Client: Which surface of the target, the regulatory protein RecX from Erysipelotrichaceae, does this antibody Fv cover?

Target: MDQRSRNRAACRKKLIVALVKRGFPAEFGQVIADQLGTEMTMKRMISYLHHDGVYSAEEIVDEMLAILAERDSWQRKHIAEYNNRKYNDLLNFGLGSEDEDEQ

Starting design: VH: EVKLVESGGGLVAPGGSLKLSCAASGFTIGDSRMSWVRQTPEKRLEWVAYIRPMRDKAYYPDTVKGRFTISRDNAKNTLYLQMSSLKSEDTAIYYCIREENDYVYWGQGTTLTVSS VL: DVLMTQTPLSLPVSLGDQASISCRSSQTLQLGNGNNLLEWYLQKPGQSPKLLIYRASNRQSGVPDRFSGSGSGTDFTLKISRVEAEDLGVYYCFQQYSSSRTFGGGTKLEIK

In silico complex, binder last:
């Protein structure tokens, strides 16, 4: 029905399974997935977990925080660029564009 | 063929600084778990730095934290260890390490001597 | 930090003897999936250390089957069923369970 919700739920399950395969409790995987929250951020964590080697819980949390920080930075840059264009449009044409969201 | 070649070791006075290099071939250093491990004259092995794949975040034991910095240059496929405030107990052979699930690759080592 | 205690510090043997080396950690090295994040290394004279055993019990490719690793949690053992001259050197255990990785102090396997 809602394709985006189905895709997010499938990605959440895949991430939890990947962390359980690495030896972490499912509850840890649930917290990581819920903190990431979106398909895009969870896919980035899944991609990180494909690298060879042993991971500690600290490393997983650090990667999660890094992914979220990059998304937040990207969102702030896009909001600033949108607001700048909207402001310039108001100065030049009197109307602005609608806001954009990053998923 | 995976190859790790350390360089930059030498004699340094206490309080001095030195930068070690590890030239990597046969793999992409940015995608790998990379470490520095040292062996003291007493033959003890001590982990001194670890850099995780894809990120600049690094981990250090308390004995070197704040004095040593691991880094990499992906364009040159080279790992570094910047050392400062060197002490006599930092005298060791320094090995560059690459980890895989089922393999661990060690370089040949480069020797740092900290002496007055 | 996870403390790694190896015993004995020195293990004199005759060629053909069985040898046993112990490693004990200050906390568990076992993940929820049952894997133990403990490795065994051998350093022969004049060489860099080489991996023998990973995940406590898995032999690295090319390691003879006279080497076996066992144990879980905090207690681990490396056994050599028939010591050969090429097995002489210093053995180290190593943990990767925490991001602060540590080696054992080493066990020198040497001729009586």
């Amino acid at each position: 029905m809602d394709q985006r919700s189905r895709n997010r739920a499938a990605c959440r399950k895949k991430l939890i399974v990947a962390l359980v395969k690495r030896g972490f409790p499912a509850e840890f995987g649930q917290v990581i997935a819920d903190q990431l929250g979106t398909e895009m951020t969870m896919k980035r964590m899944i991609s990180y977990l494909h690298h060879d080697g042993v991971y500690s819980a600290e490393e997983i949390v650090d990667e999660m925080l890094a992914i979220l920080a990059e998304r937040d930075s990207w969102q702030r840059k896009h909001i600033a660029e949108y607001n700048n264009r909207k402001y310039n449009d108001l100065l030049n044409f009197g109307l602005g564009s609608e806001d954009e969201d990053e998923q | 063929e995976v190859k790790l070649v350390e360089s930059g070791g030498g004699l340094v006075a206490p309080g001095g600084s030195l930068k070690l290099s590890c030239a990597a071939s046969g793999f992409t250093i940015g995608d790998s778990r990379m470490s520095w491990v040292r062996q003291t004259p007493e033959k003890r092995l001590e982990w001194v730095a670890y850099i995780r794949p894809m990120r600049d975040k690094a981990y250090y034991p308390d004995t070197v934290k704040g004095r040593f910095t691991i880094s990499r240059d992906n364009a040159k496929n080279t790992l570094y260890l910047q050392m400062s405030s060197l002490k006599s107990e930092d005298t060791a052979i320094y090995y560059c390490i690459r980890e895989e699930n089922d393999y661990v690759y060690w370089g040949q080592g480069t020797t740092l001597t900290v002496s007055s | 930090d996870v403390l790694m205690t190896q015993t004995p510090l020195s293990l004199p043997v005759s060629l053909g003897d069985q040898a046993s080396i112990s490693c004990r950690s200050s906390q568990t090295l076992q993940l929820g999936n049952g894997n133990n994040l403990l490795e065994w290394y051998l350093q022969k004279p004049g060489q860099s250390p080489k991996l023998l055993i990973y995940r406590a019990s898995n032999r690295q490719s090319g390691v003879p089957d006279r080497f076996s690793g066992s144990g879980s949690g905090t207690d681990f053992t490396l056994k050599i069923s028939r010591v050969e001259a090429e097995d002489l050197g210093v053995y180290y255990c190593f943990q990767q369970y925490s991001s602060s990785r540590t080696f054992g102090g080493g066990t020198k396997l040497e001729i009586k």

Consultant: It covers an acidic helix and two loops, around target Gly23 and Val54. Numbering is sequential along each chain. All structures and outcomes here are computed, not measured.

Client: The first variant has glutamine in place of VH Glu100, which sits near the target's like-charged Asp52, and glycine in place of VH Asn101, which hydrogen-bonds to Asp52 and Gly53.

Consultant: Predicted binding is essentially unchanged, so we keep the starting design. Both positions largely lose contact; relief from repulsion may offset the lost bonds.

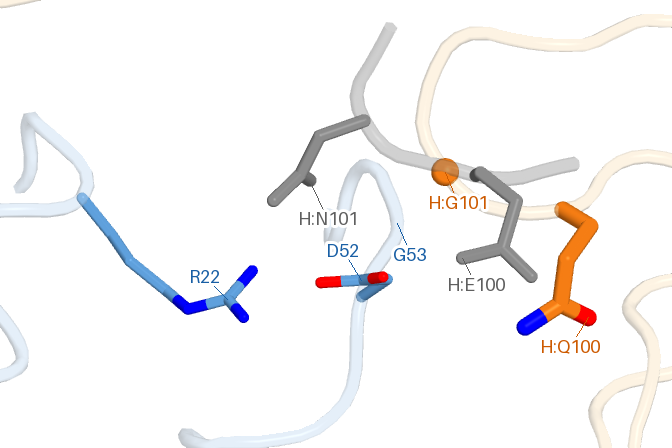
VH Glu100Gln and Asn101Gly near target Arg22, Asp52 and Gly53, with old side chains gray, new ones orange and target residues blue. These views use one predicted model apiece and draw its polar contacts as dashes; only those that persist from model to model count as bonds in the text.

Client: What about leucine in place of VH Asp31, which rests against target His51, with phenylalanine in place of VH Glu100, beside Asp52?

Consultant: The pair is expected to reduce affinity. No reliable pose emerges; hydrophobic groups may suit this polar loop poorly.

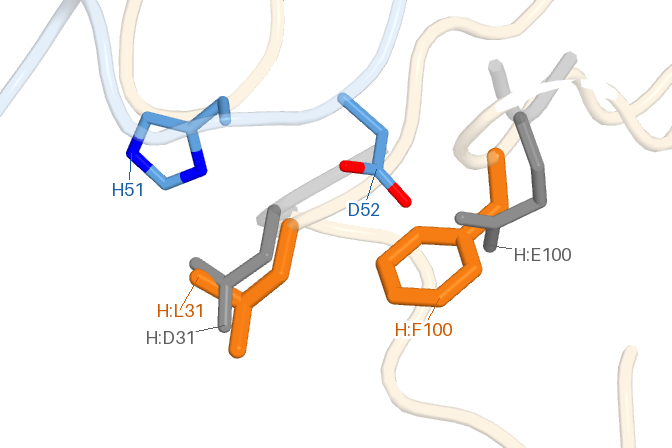
VH Asp31Leu and Glu100Phe, overlaid on the earlier pose, near target His51 and Asp52.

Client: And phenylalanine alone in place of VH Asn101, the partner of target Asp52 and Gly53?

Consultant: That is predicted to weaken binding, and the docking is uncertain. Since the glycine variant is tolerated, bulk seems a likelier cause than lost hydrogen bonds.

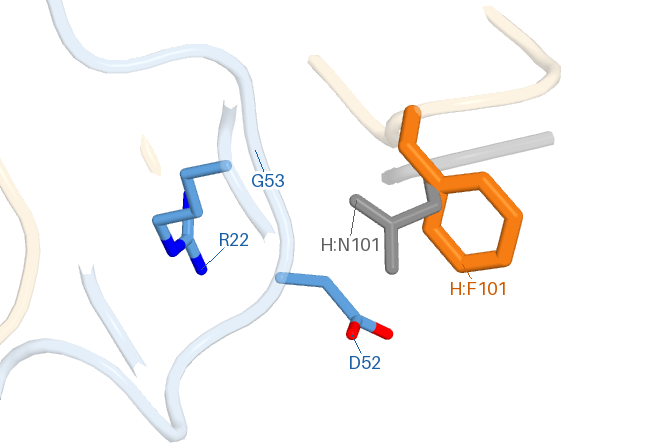
VH Asn101Phe beside target Arg22, Asp52 and Gly53.

Client: Next is alanine in place of VL Gly32 in CDR-L1, whose backbone bonds to that of target Gly23.

Consultant: This mutation is expected to enhance affinity greatly, and the variant becomes the current lead. The backbone bond survives and alanine meets target Pro25. Its methyl probably adds nonpolar contact while stiffening the loop.

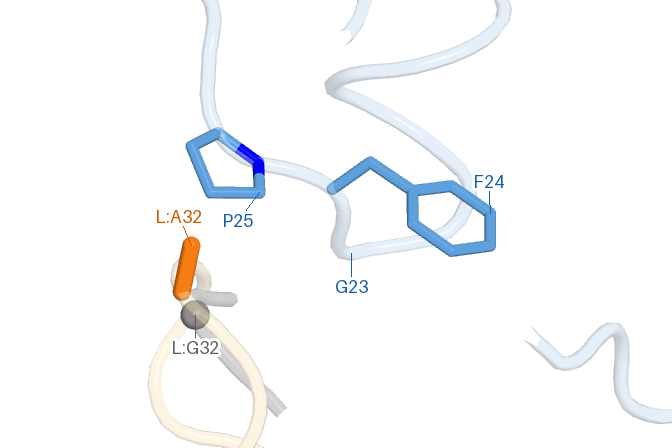
VL Gly32Ala with target Gly23, Phe24 and Pro25.

Client: Suppose we put histidine in place of VH Tyr50 and tyrosine in place of VL Ser99? The originals hydrogen-bond to target Glu59 and Glu58, respectively.

Consultant: Weaker binding is predicted. Histidine keeps its bond and the new tyrosine lies against both glutamates, but VH Arg33 loses bonds to target Asp52 and Tyr55. The added bulk may shift the fit.

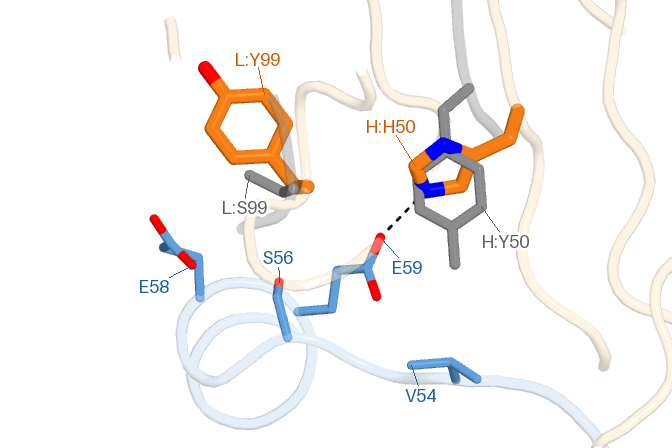
VH Tyr50His and VL Ser99Tyr near target Glu58 and Glu59.

Client: How about serine in place of VH Pro53, which sits against target Tyr48 and His51, plus glutamate in place of VL Asn33, which touches Gly23?

Consultant: Together they are expected to reduce affinity sharply, leaving no dependable pose. Lost proline rigidity or the added charge could be responsible.

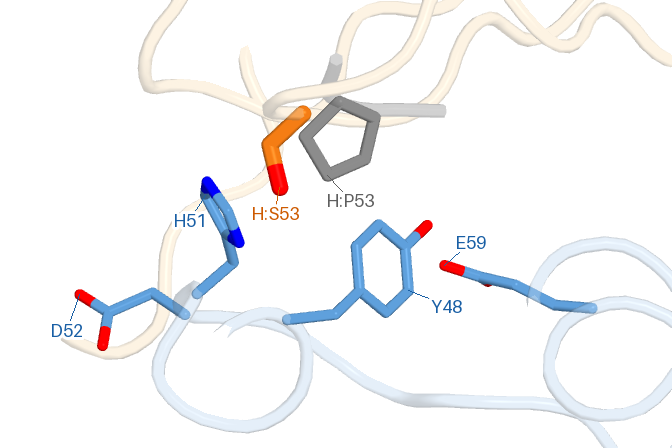
VH Pro53Ser, overlaid on the earlier pose, near target Tyr48 and His51.

Client: Back at the partners of target Glu59 and Glu58, what of leucine in place of VH Tyr50 and valine in place of VL Ser99?

Consultant: Expected affinity stays about level, and the current lead stands. Leucine only grazes Glu59, while valine rests on it. The original bonds seem replaceable, perhaps because VH Arg33 and VL Arg101 now bond to the target's Val54 backbone.

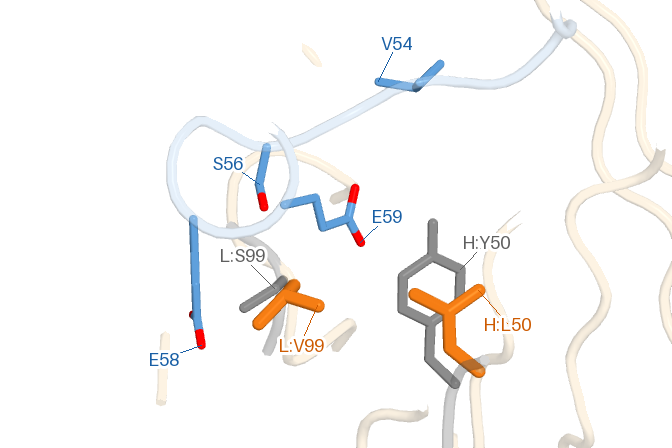
VH Tyr50Leu and VL Ser99Val near target Glu58 and Glu59.

Client: What does leucine in place of VL Asn33, against target Gly23, do by itself?

Consultant: It is predicted to weaken binding severely, with no convincing pose. Asparagine can bond to the target's Lys21 backbone, as in the starting design, whereas the similarly sized leucine lacks the polar group to do so.

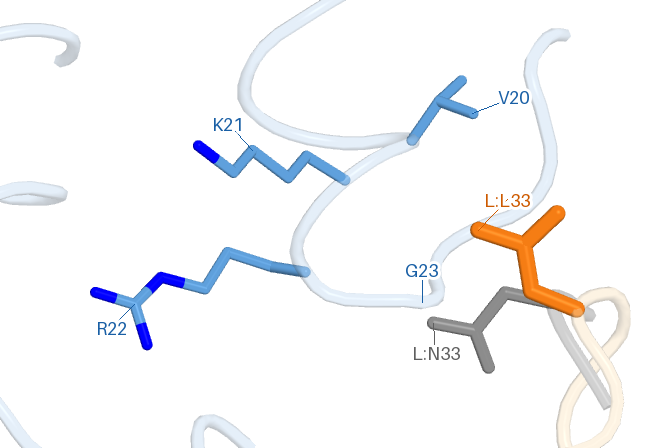
VL Asn33Leu, overlaid on the earlier pose, beside target Lys21 and Gly23.

Client: Now leucine in place of VH Arg52, which bonds to target Tyr48 and forms a salt bridge with Glu63, and glycine back in place of VL Ala32, next to Pro25.

Consultant: Affinity is expected to fall. Leucine touches only target Glu59, and the Pro25 contact disappears. Undoing the alanine could explain this by itself, so arginine's share is unclear.

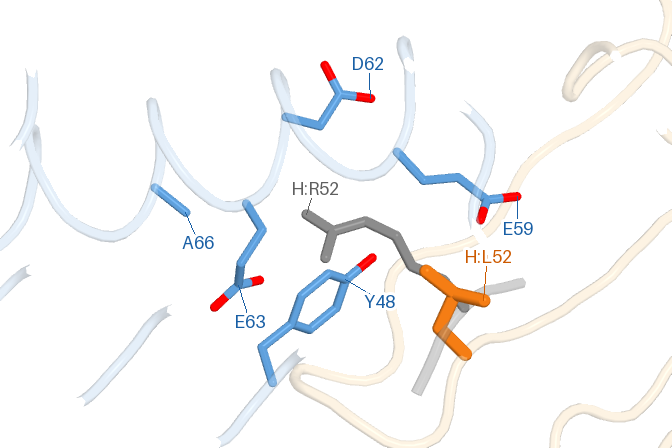
VH Arg52Leu near target Tyr48, Glu59 and Glu63.

Client: And serine in place of that same VH Arg52, with glycine in place of VL Asn33 beside target Gly23?

Consultant: Much weaker binding is predicted, and the complex has no trustworthy arrangement. Removing polar anchors at separate patches is a plausible cause.

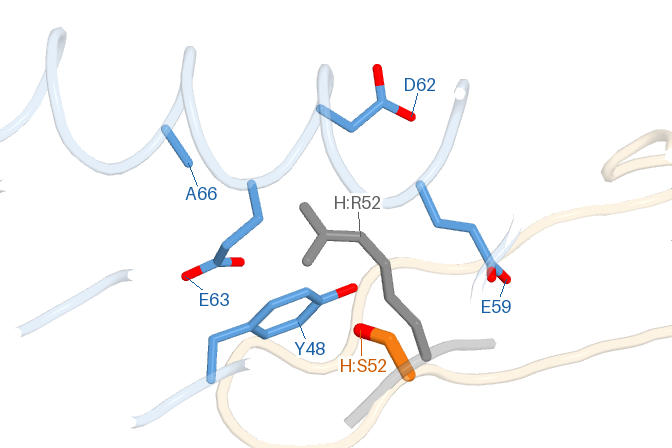
VH Arg52Ser near target Tyr48, Glu59 and Glu63.

Client: VH Arg33 bonds to target Asp52 and Tyr55 and pairs with Glu59; VH Arg55 pairs with Glu63 and Glu70. What about proline in place of Arg33 and lysine in place of Arg55?

Consultant: The combination is expected to reduce affinity greatly. No pose is reliable. Lysine keeps its charge, so I suspect the proline, though neither mutation appears alone.

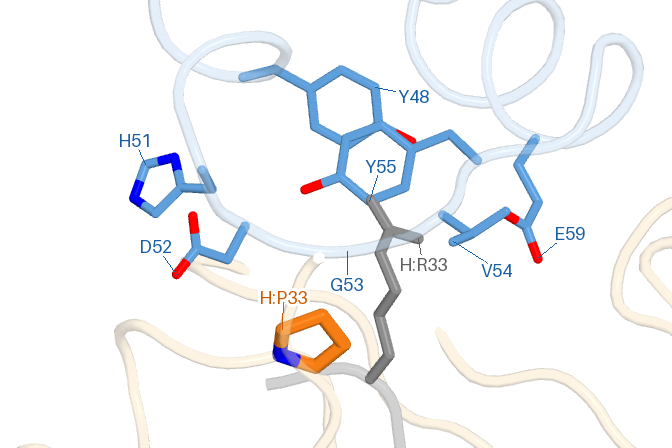
VH Arg33Pro with target Asp52, Tyr55 and Glu59.

Client: Then arginine in place of VH Tyr59, which lies on target Glu58 and hydrogen-bonds to Asp62?

Consultant: This is predicted to weaken binding. Arginine forms a salt bridge with Asp62, but the Glu58 contact goes, as do some VH Arg33 bonds. The ring's fit apparently matters more than extra charge.

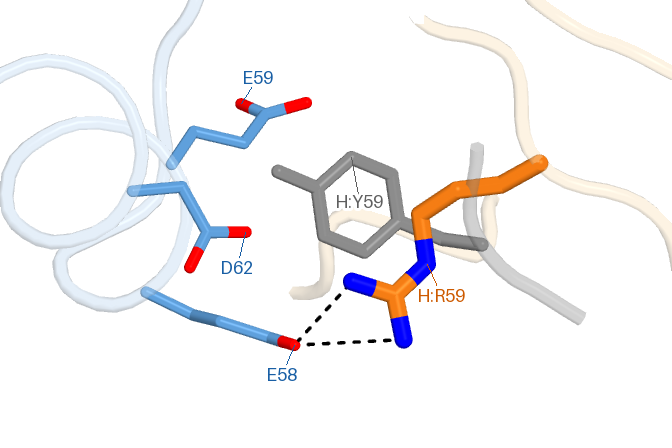
VH Tyr59Arg near target Glu58, Glu59 and Asp62.

Client: What of alanine in place of VH Val104, a CDR-H3 residue with no lasting target contact?

Consultant: It is expected to enhance affinity, and this variant becomes the current lead. Alanine also stays clear of the target, so contacts don't explain the gain.

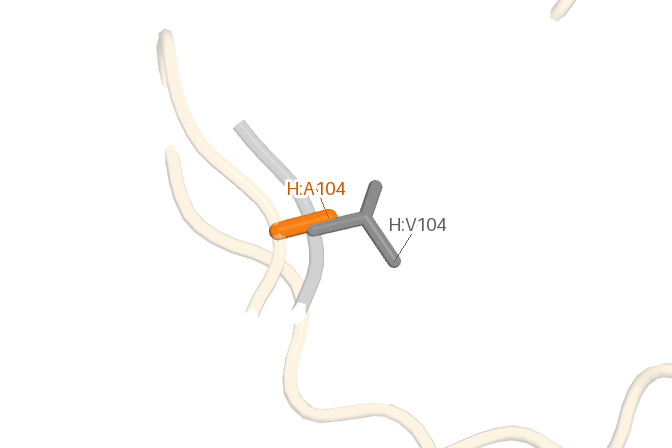
VH Val104Ala, with no target residue close enough to draw.

Client: Consider glycine in place of VH Arg33, the partner of target Asp52, Tyr55 and Glu59, with valine in place of VL Asn33, which bonds to the Lys21 backbone.

Consultant: The prediction is far weaker binding. Glycine hardly reaches Asp52, valine makes no steady contact, and VL Ala32 loses its bond to target Gly23. The grip on both target loops seems to loosen.

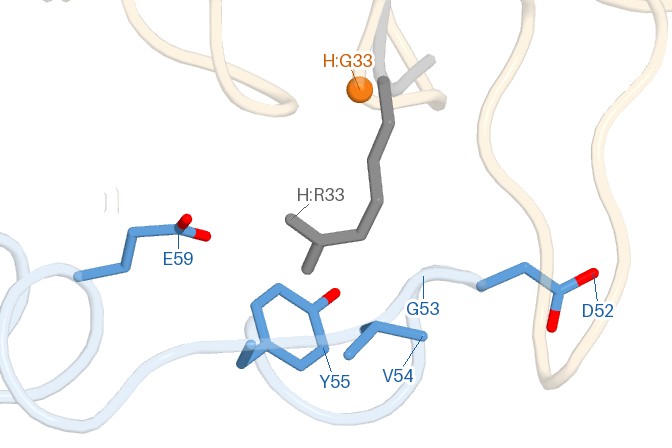
VH Arg33Gly with target Asp52, Tyr55 and Glu59.

Client: And glycine in place of VH Ala58, which has no steady target contact, with serine in place of VH Glu99, which just brushes target Asp52?

Consultant: The pair is predicted to strengthen binding and joins the current lead. Neither position gains contacts. Removing negative charge near an acidic surface may help, but the two effects cannot be separated.

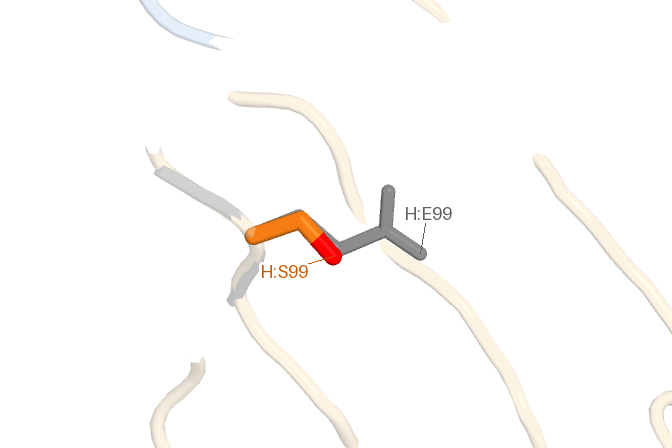
VH Glu99Ser, with no target residue close enough to draw.

Client: Which design is best overall, and what does this target want?

Consultant: That last variant, with VL Ala32 and VH Gly58, Ser99 and Ala104, is expected to enhance affinity greatly over the start.

Final design: VH: EVKLVESGGGLVAPGGSLKLSCAASGFTIGDSRMSWVRQTPEKRLEWVAYIRPMRDKGYYPDTVKGRFTISRDNAKNTLYLQMSSLKSEDTAIYYCIRSENDYAYWGQGTTLTVSS VL: DVLMTQTPLSLPVSLGDQASISCRSSQTLQLANGNNLLEWYLQKPGQSPKLLIYRASNRQSGVPDRFSGSGSGTDFTLKISRVEAEDLGVYYCFQQYSSSRTFGGGTKLEIK

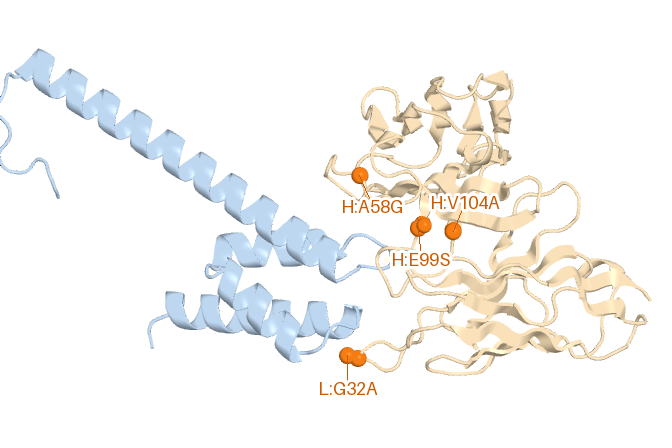
The final complex, with the target pale blue, the binder pale orange and the changed side chains as orange spheres.

Consultant: At the target's Gly23 loop, the predictions favor a small methyl at VL Ala32 and a polar amide at VL Asn33. Along the acidic helix, they favor the ring of VH Tyr59 and retaining VH Arg33, Arg52 and Arg55, although those arginines only change in paired mutations. Smaller residues suit VH 104 and, jointly, VH 58 and 99. They argue against replacing VL Asn33, placing a bulky ring at VH 101, or trading VH Tyr59 for another salt bridge.